The target is a DUF1048 domain-containing protein from Bacillota: MNFWEKITGSDMTKEMKTFESRAKKLPADYQTAWKQINANLWPHSDFTGRNLMPILDGVLGLLEETAADGQRVQEVLGDDIKGFCSALAGEEGAKVLSRQVARAAQQ

The starting binder is an antibody Fv: VH: EVQLVESGGGLVQPGGSLRLSCAASGFTVSDYAMTWVRQAPGKGLEWIGYIEGGGGDTYYASWAKSRSTISRDTSKNTVYLQMGSLRAEDMAVYYCARGMPGPPDYLGAWGQGTTVTVSS VL: AIRMTQSPSSFSASTGDRVTITCQASESIDTFVSWYQQKPGKAPKLLIYYDYILQSGVPSRFSGSGSGTDFTLTISSLQPEDFATYYCAQVDYSDDTNMVFGGGTKVEIK

Predicted complex (target, then binder):
Amino acid sequence: MNFWEKITGSDMTKEMKTFESRAKKLPADYQTAWKQINANLWPHSDFTGRNLMPILDGVLGLLEETAADGQRVQEVLGDDIKGFCSALAGEEGAKVLSRQVARAAQQ
Amino acid sequence: EVQLVESGGGLVQPGGSLRLSCAASGFTVSDYAMTWVRQAPGKGLEWIGYIEGGGGDTYYASWAKSRSTISRDTSKNTVYLQMGSLRAEDMAVYYCARGMPGPPDYLGAWGQGTTVTVSS
Amino acid sequence: AIRMTQSPSSFSASTGDRVTITCQASESIDTFVSWYQQKPGKAPKLLIYYDYILQSGVPSRFSGSGSGTDFTLTISSLQPEDFATYYCAQVDYSDDTNMVFGGGTKVEIK
């Protein structure tokens, strides 16, 4: 059982606030995308929301890296944020994220 | 399907005690913050306390701390509220609710409540 | 522990109105606000969590916003089923953990 599988409510709140602090440092279009990702990802949470924490951390890392590279947010996320979030929440979410990291690195 | 069913309400005497149960199904109570909230007739929601997921630390509103105990029985998947030294102002509907794992940031599932009446 | 002050405490509105309910914390505590709807004789129902995220099944006419000490629930076009009492809530972890509800806002039919 890894860190995210053991996390409890106050730790989750602290981590979510840390994510929001990191997101505030992003360009405005990225901040808007971050809110859209949360609005479309959290409905896929199971009973706990623990399963979304590493996904959110990974997505935020992708946004930070690609914003630092000067890419536009649509180049990273595409036009279908709802579909992107559904794929991330699925069994192969880690592979979806790894593919996006690889594609962003080629820019 | 997540479901919470409270029981144990009824008529109590001033100075008496209440012992409420919250039977849960569709999830394991020890994985979540399990919260008790009450509502007096015509009044707003009042937090009583909760039991944290995992280690089971308990936290209480300052007014409830000296006379309340929240506990759970994982084998029965049930959370309990015991409160003593009851007064007329303790007359209320008592709800249990489930939060996120650990302390509750929001209460996503609620029982239907059980009514405690305190005779005057 | 913090106090959550809701305003207004009640008001009358008509179907189709834009309704705004405000919740103000006595101080900024680095946590999220949740919003609940309660109809007479029923348990509360979660509408919004993490300040702005709609709970599953909640219509898109509901939205949440705010930060720091000031939080807002908005109903963009009031429907007959929205006449209810609304509560905000926040968890204060600073000393003893304590969940705090606002006093409630009753939305009545005009």

The site joins a helical surface of the target, including Thr13, Met16, Lys17, Glu20 and Trp42, to loops around Gly9 and Phe47. VL covers the helices, while VH mostly meets the loops. Binder residues are marked VH or VL and numbered sequentially along each chain; unmarked residues are the target's. Every structure and binding effect here comes from computation, not experiment.

What does changing VH Gly108 to Ala in CDR-H3 do?

Prediction: It is expected to make little difference. Neither residue keeps contact with the target, so the added methyl group has nothing there to grip. The starting design remains the current lead.

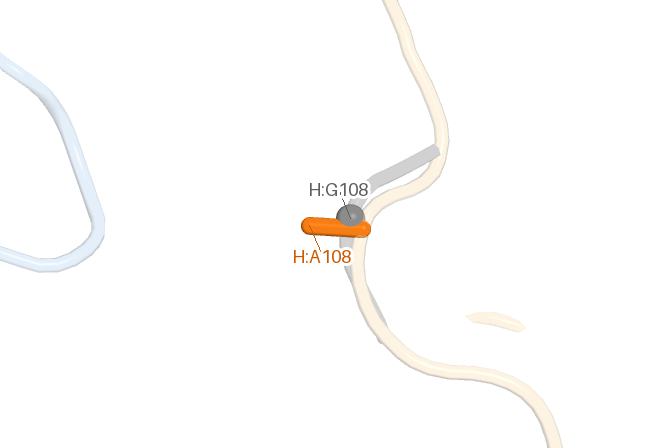
VH Gly108 to Ala, with no target residue nearby; close-ups show old side chains in gray, new ones in orange and target residues in blue. The close-ups each come from a single predicted structure, whose polar contacts are dashed; the discussion ignores those that don't recur across predictions.

How about VH Pro101 to Glu, VH Pro103 to Asp and VL Met99 to Thr together?

Prediction: These replacements are expected to hurt. VH Pro101 lies against Thr48 and Arg50, and VH Pro103 against Gly9, while VL Met99 has no lasting contact. The new design cannot be placed reliably on the target. Trading two rigid rings for acids may loosen CDR-H3 and bury charge.

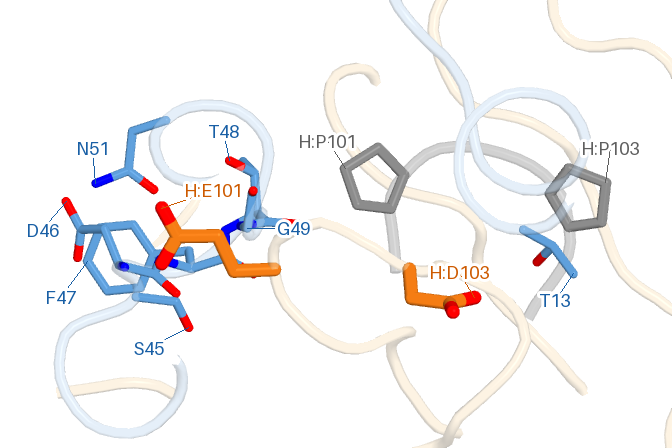
VH Pro101 to Glu and VH Pro103 to Asp, laid onto the earlier pose near Thr13, Phe47 and Thr48.

What if we change VH Ala33 to Leu, VH Glu52 to Leu and VL Thr97 to Ile?

Prediction: The set is expected to help greatly and becomes the current lead. VH Leu52 packs against Thr8, which the glutamate only grazed; the other two positions make no steady contact before or after. The binder shifts: VH Pro103 moves from Gly9 to Trp42, VH Pro104 takes over Gly9, and VH Asp105 loses its hydrogen bond to Thr13. A nonpolar neighbour may suit the methyl group of Thr8, but no replacement can be credited alone.

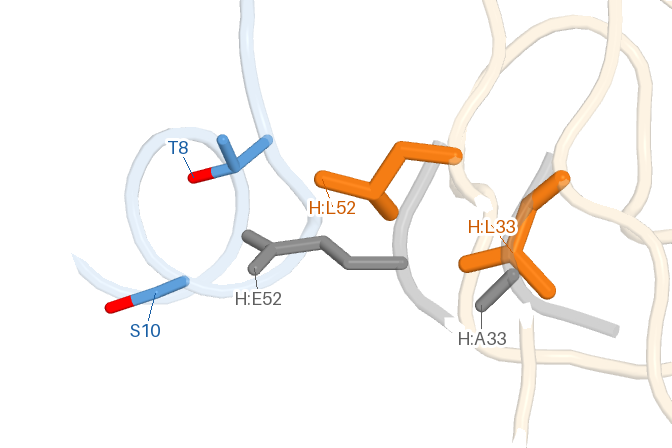
VH Glu52 to Leu and VH Ala33 to Leu, with Thr8 and Ser10.

What follows from VL Tyr50 to Leu, VL Ser56 to Tyr and VL Tyr93 to Thr?

Prediction: We expect this to hurt. VL Leu50 keeps Trp42 but loses Met16. VL Thr93 gives up the tyrosine's packing on Gly9, Ser10 and Thr13 and its hydrogen bond to Thr13. VL position 56 only brushes Pro43 either way. The pose shifts and VH Gly102 gains a backbone hydrogen bond with Thr48, apparently too little to offset two lost rings.

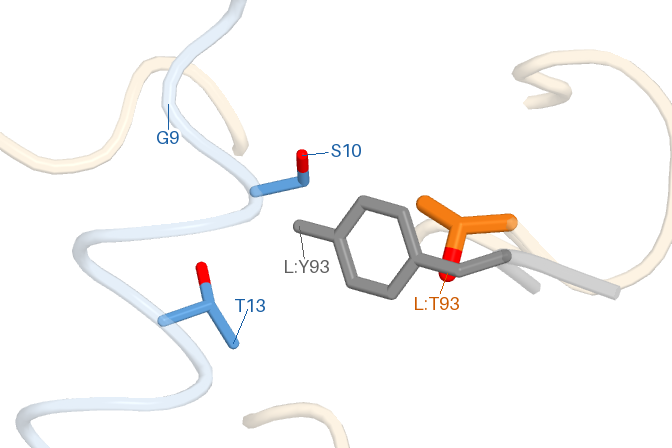
VL Tyr93 to Thr, with Gly9, Ser10 and Thr13.

And VH Asp105 to His, on its own?

Prediction: This is expected to hurt badly. The aspartate only skims Gly9, Ser10 and Thr13, yet histidine leaves no dependable binding pose. An acid may be favored near the start of this helix, where backbone NH groups tend to be exposed, or the ring may fit poorly.

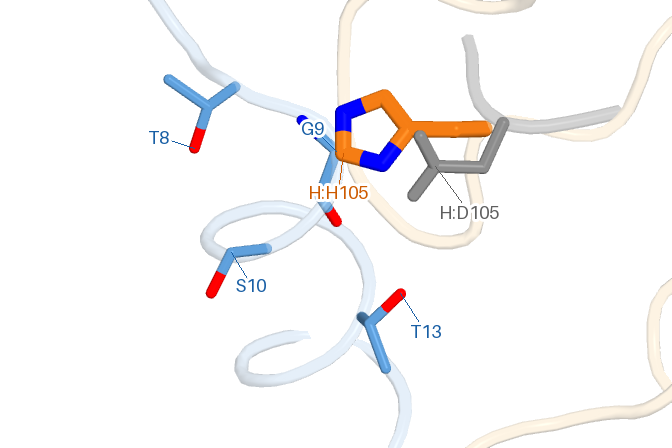
VH Asp105 to His, laid onto the earlier pose beside Gly9, Ser10 and Thr13.

How does a design with VH Asp31 to Arg, VH Gly55 to Asp and VH Pro103 to Asp fare?

Prediction: The combination is expected to hurt greatly. Of the original residues, only VH Pro103 holds the target, at Trp42, and the new design's placement is uncertain. Aspartate is a poor substitute for proline against an aromatic ring, which makes it a suspect, though it is never tested alone.

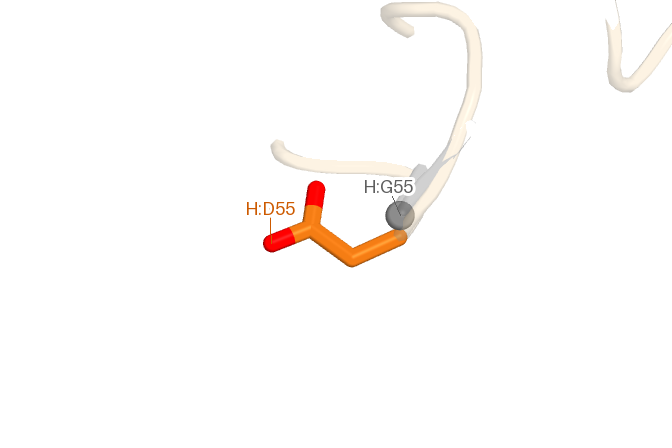
VH Gly55 to Asp, laid onto the earlier pose, with no target residue nearby.

What happens in CDR-L2 with VL Tyr50 to Arg, VL Tyr52 to Gly and VL Ile53 to Val?

Prediction: Expect these to hurt severely. In the current lead, VL Tyr50 covers Met16 and Trp42, VL Tyr52 rests on Lys35, and VL Ile53 meets Asn38 and Trp42. No convincing pose survives, plausibly because so much packing surface goes at once.

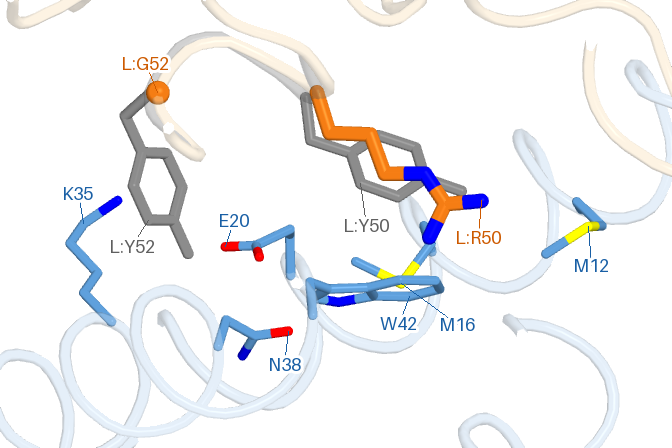
VL Tyr50 to Arg and VL Tyr52 to Gly, laid onto the earlier pose near Met16, Lys35 and Trp42.

What do VH Gly102 to Pro, VL Phe32 to Tyr and VL Leu54 to His do together?

Prediction: They are expected to hurt a great deal. VL Phe32 packs on Thr13, Met16, Lys17 and Glu20, whereas tyrosine merely grazes the last three. VH position 102 touches only lightly either way, and VL position 54 loses its faint contact with Pro43. The binder shifts, gaining a hydrogen bond from VL Tyr50 to Glu20 but losing VL Thr31's hold on Thr13 and Lys17. The added hydroxyl or the stiffer CDR-H3 could be responsible.

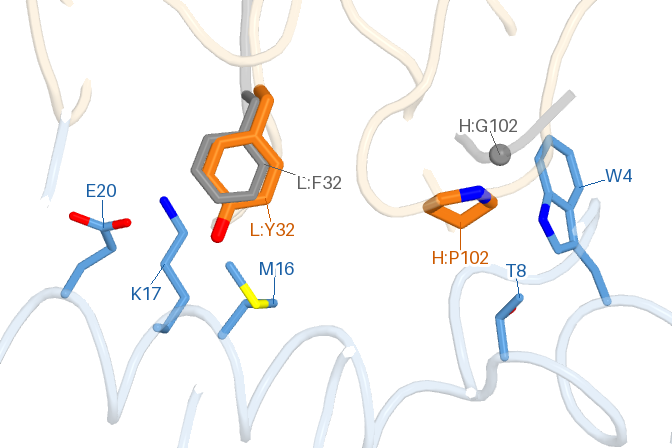
VH Gly102 to Pro and VL Phe32 to Tyr near Thr8, Met16, Lys17 and Glu20, with the old binder laid onto the new pose.

Suppose we pair VL Tyr50 to Val with VL Leu54 to Ala?

Prediction: This pair is expected to hurt badly, leaving no reliable pose. VL Leu54 hardly reaches Pro43, so the likelier cause is losing the ring that spans Met16 and Trp42. Leucine, arginine and valine at VL position 50 all accompany setbacks, though always alongside other replacements.

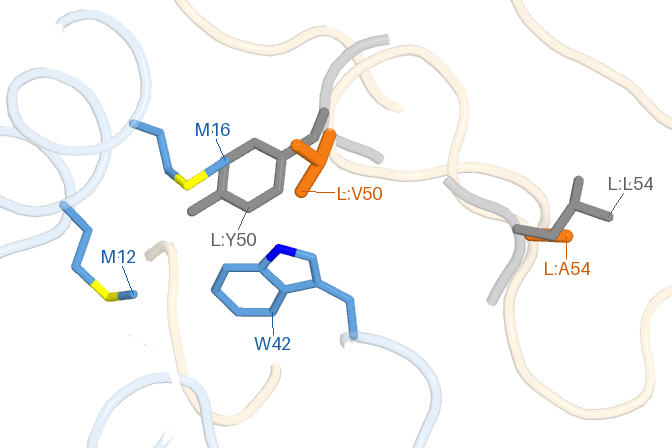
VL Tyr50 to Val and VL Leu54 to Ala, laid onto the earlier pose near Met12, Met16 and Trp42.

What about VH Tyr32 to Ile with VH Pro101 to Gln?

Prediction: These are expected to help, and both enter the current lead. VH Tyr32 has lost its initial contact with Phe47 by now, and isoleucine restores nonpolar packing there. VH Gln101 lies against Asp46 and Phe47, where proline only skimmed Thr48 and Gly49. Both reach the same loop, so either may drive the gain.

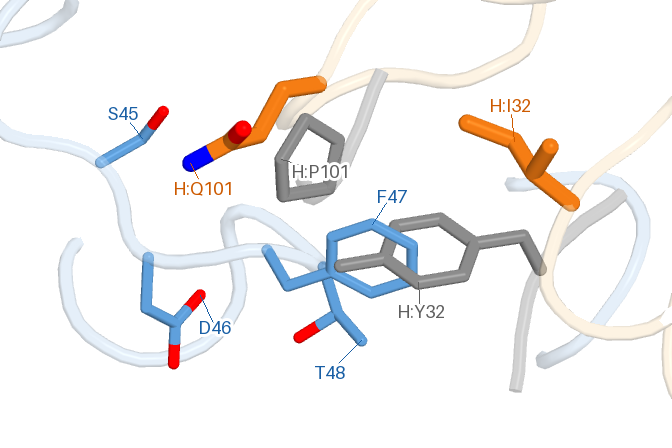
VH Pro101 to Gln and VH Tyr32 to Ile, with Ser45, Asp46, Phe47 and Thr48.

Where do VL Ile29 to Ala and VL Tyr93 to Phe take us?

Prediction: The pair is expected to hurt. VL position 29 makes no steady contact in either form, and VL Phe93 keeps Ser10 while adding Thr13, so the contacts do not explain the loss. The missing hydroxyl, or weaker support for CDR-L1, may matter.

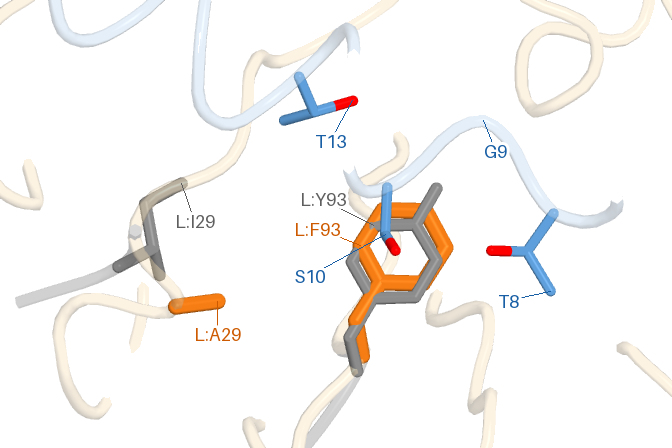
VL Tyr93 to Phe and VL Ile29 to Ala, with Thr8, Gly9, Ser10 and Thr13.

What is the effect of VL Asp30 to Thr in CDR-L1?

Prediction: This one replacement is expected to hurt greatly. Aspartate sits at the fringe of Thr13 and Lys17. With threonine the binder adopts a different pose, the new residue hydrogen bonding to Glu20 and packing on Lys24 and Gln31. The negative charge near Lys17 may help position the binder.

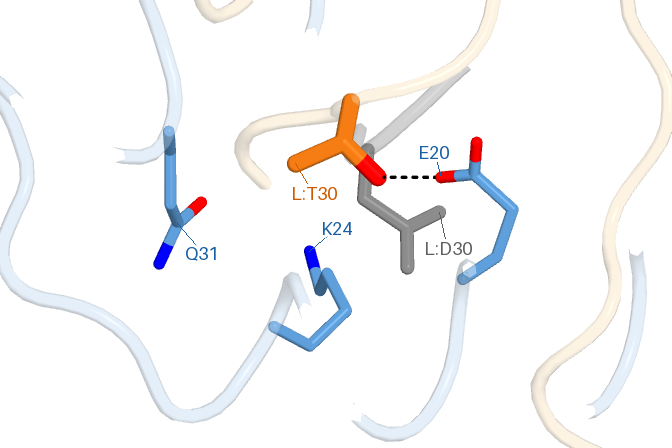
VL Asp30 to Thr near Glu20, Lys24 and Gln31, with the old binder laid onto the new pose.

How does VH Asp105 to Glu compare?

Prediction: Glutamate is expected to help, and it joins the current lead. Where aspartate only brushes Thr8, Gly9 and Thr13, it packs on Gly9 and hydrogen bonds to Thr13. VH Pro103 also gains Met12. One more methylene seems to bring the acid within reach, while keeping the charge that histidine lacks.

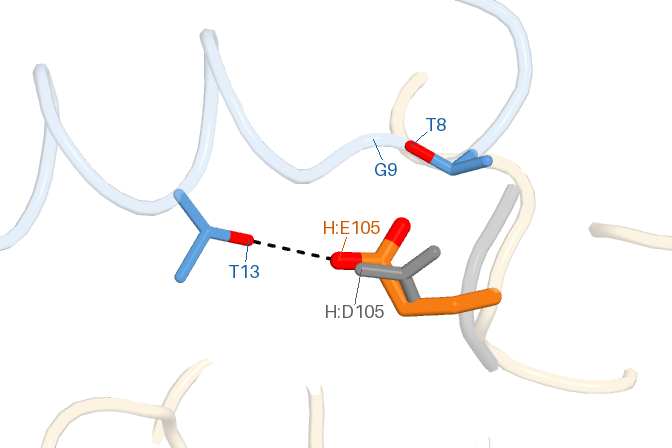
VH Asp105 to Glu, with Thr8, Gly9 and Thr13.

What comes of VH Leu107 to Ala?

Prediction: We expect essentially no change, and the current lead stays. Neither side chain engages the target. Elsewhere, VL Ile97 picks up Trp4 as VH Pro103 releases Met12.

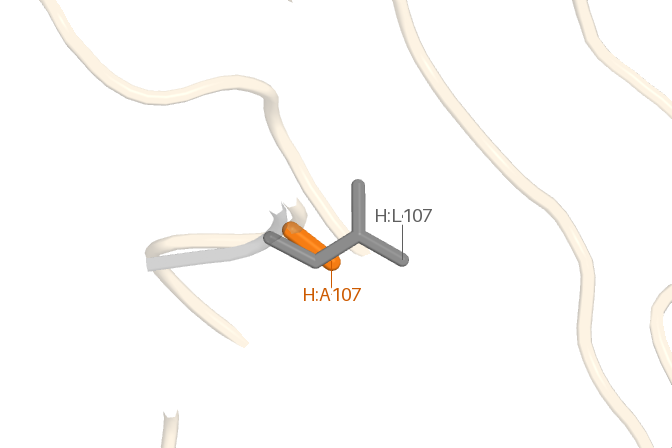
VH Leu107 to Ala, with no target residue nearby.

And VH Gly54 to Asp with VH Gly55 to Asp, in CDR-H2?

Prediction: The pair is expected to be neutral and is not kept. Unlike the glycines, both aspartates reach Phe3. VH Leu52 and VL Ile97 gain Trp4, while VH Pro103 loses Met12. Acids probably earn little against a nonpolar ring.

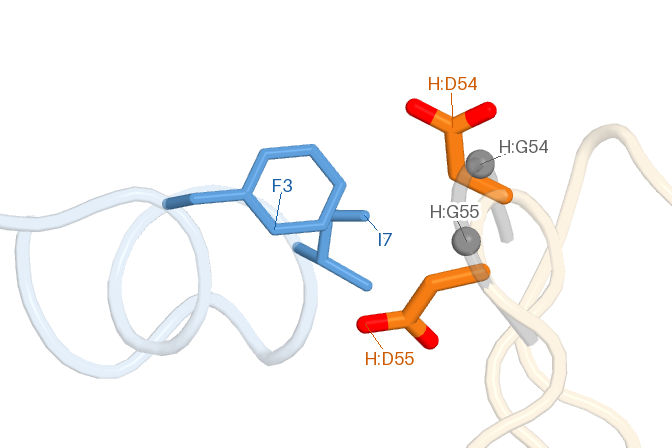
VH Gly54 to Asp and VH Gly55 to Asp, with Phe3 and Ile7.

What do we get from VH Asp31 to Asn and VL Ile29 to Val?

Prediction: Binding is expected to stay about level, so the current lead stands. VH Asp31 now packs on Phe47, which asparagine only grazes, and VL position 29 stays out of contact. VH Leu52 gains Trp4 and VH Pro103 loses Met12. Both conservative replacements appear tolerated.

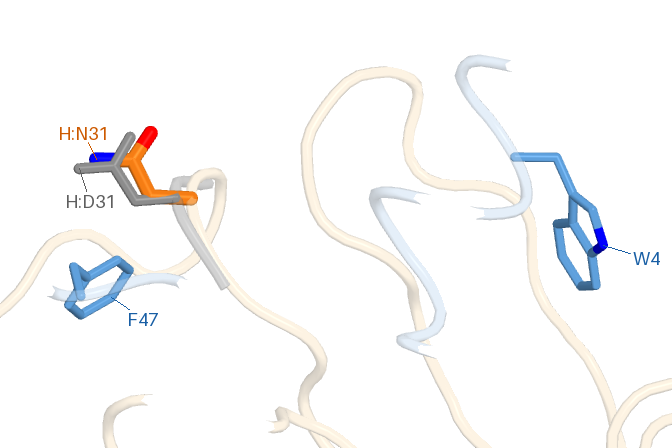
VH Asp31 to Asn, with Trp4 and Phe47.

What does VH Pro104 to Leu do?

Prediction: It is expected to hurt severely. Proline sits against Gly9, while leucine makes no lasting contact. VL Tyr49 also loses Trp42, and the hydrogen bonds from VH Gln101 and VL Tyr93 to the backbones of Ser45 and Thr8 disappear. Such scattered losses suggest that proline shapes CDR-H3 and steadies the whole interface.

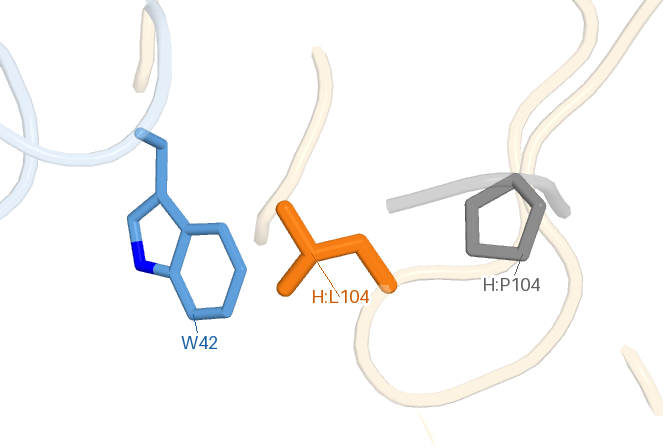
VH Pro104 to Leu near Trp42, with the old binder laid onto the new pose.

The best design overall carries VH Ile32, Leu33, Leu52, Gln101 and Glu105, plus VL Ile97. It is predicted to bind far better than the start, through a confidently modelled interface: VH: EVQLVESGGGLVQPGGSLRLSCAASGFTVSDILMTWVRQAPGKGLEWIGYILGGGGDTYYASWAKSRSTISRDTSKNTVYLQMGSLRAEDMAVYYCARGMQGPPEYLGAWGQGTTVTVSS VL: AIRMTQSPSSFSASTGDRVTITCQASESIDTFVSWYQQKPGKAPKLLIYYDYILQSGVPSRFSGSGSGTDFTLTISSLQPEDFATYYCAQVDYSDDINMVFGGGTKVEIK

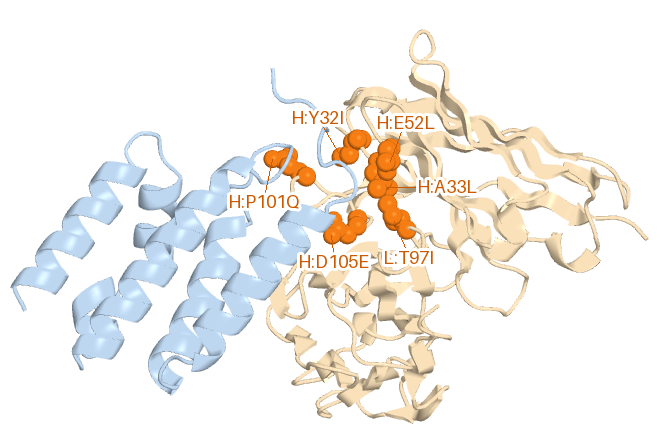
The final complex, with the target in pale blue, the binder in pale orange and side chains that differ from the start as orange spheres.

So what does this target want? On the helices, the predictions favor broad aromatic and nonpolar packing: VL Phe32 across Thr13, Met16, Lys17 and Glu20; VL Tyr49, Tyr50 and Ile53 around Trp42; and VL Tyr52 on Lys35 and Asn38, hydrogen bonding to Glu20. Near Thr8 they favor nonpolar VH Leu52 and VL Ile97, with VL Tyr93 hydrogen bonding to the backbone. At Phe47 they favor VH Ile32 and a neutral, polar VH Gln101 that also reaches the backbone of Ser45.

They also favor keeping VH Pro103 and Pro104, with glutamate at VH position 105 for Thr13 and aspartate at VL position 30 near Lys17. The designs to avoid, by these predictions, are those that strip rings from VL, replace those two prolines or neutralize those two acids. Extra contacts alone, as at Phe3, promise no gain.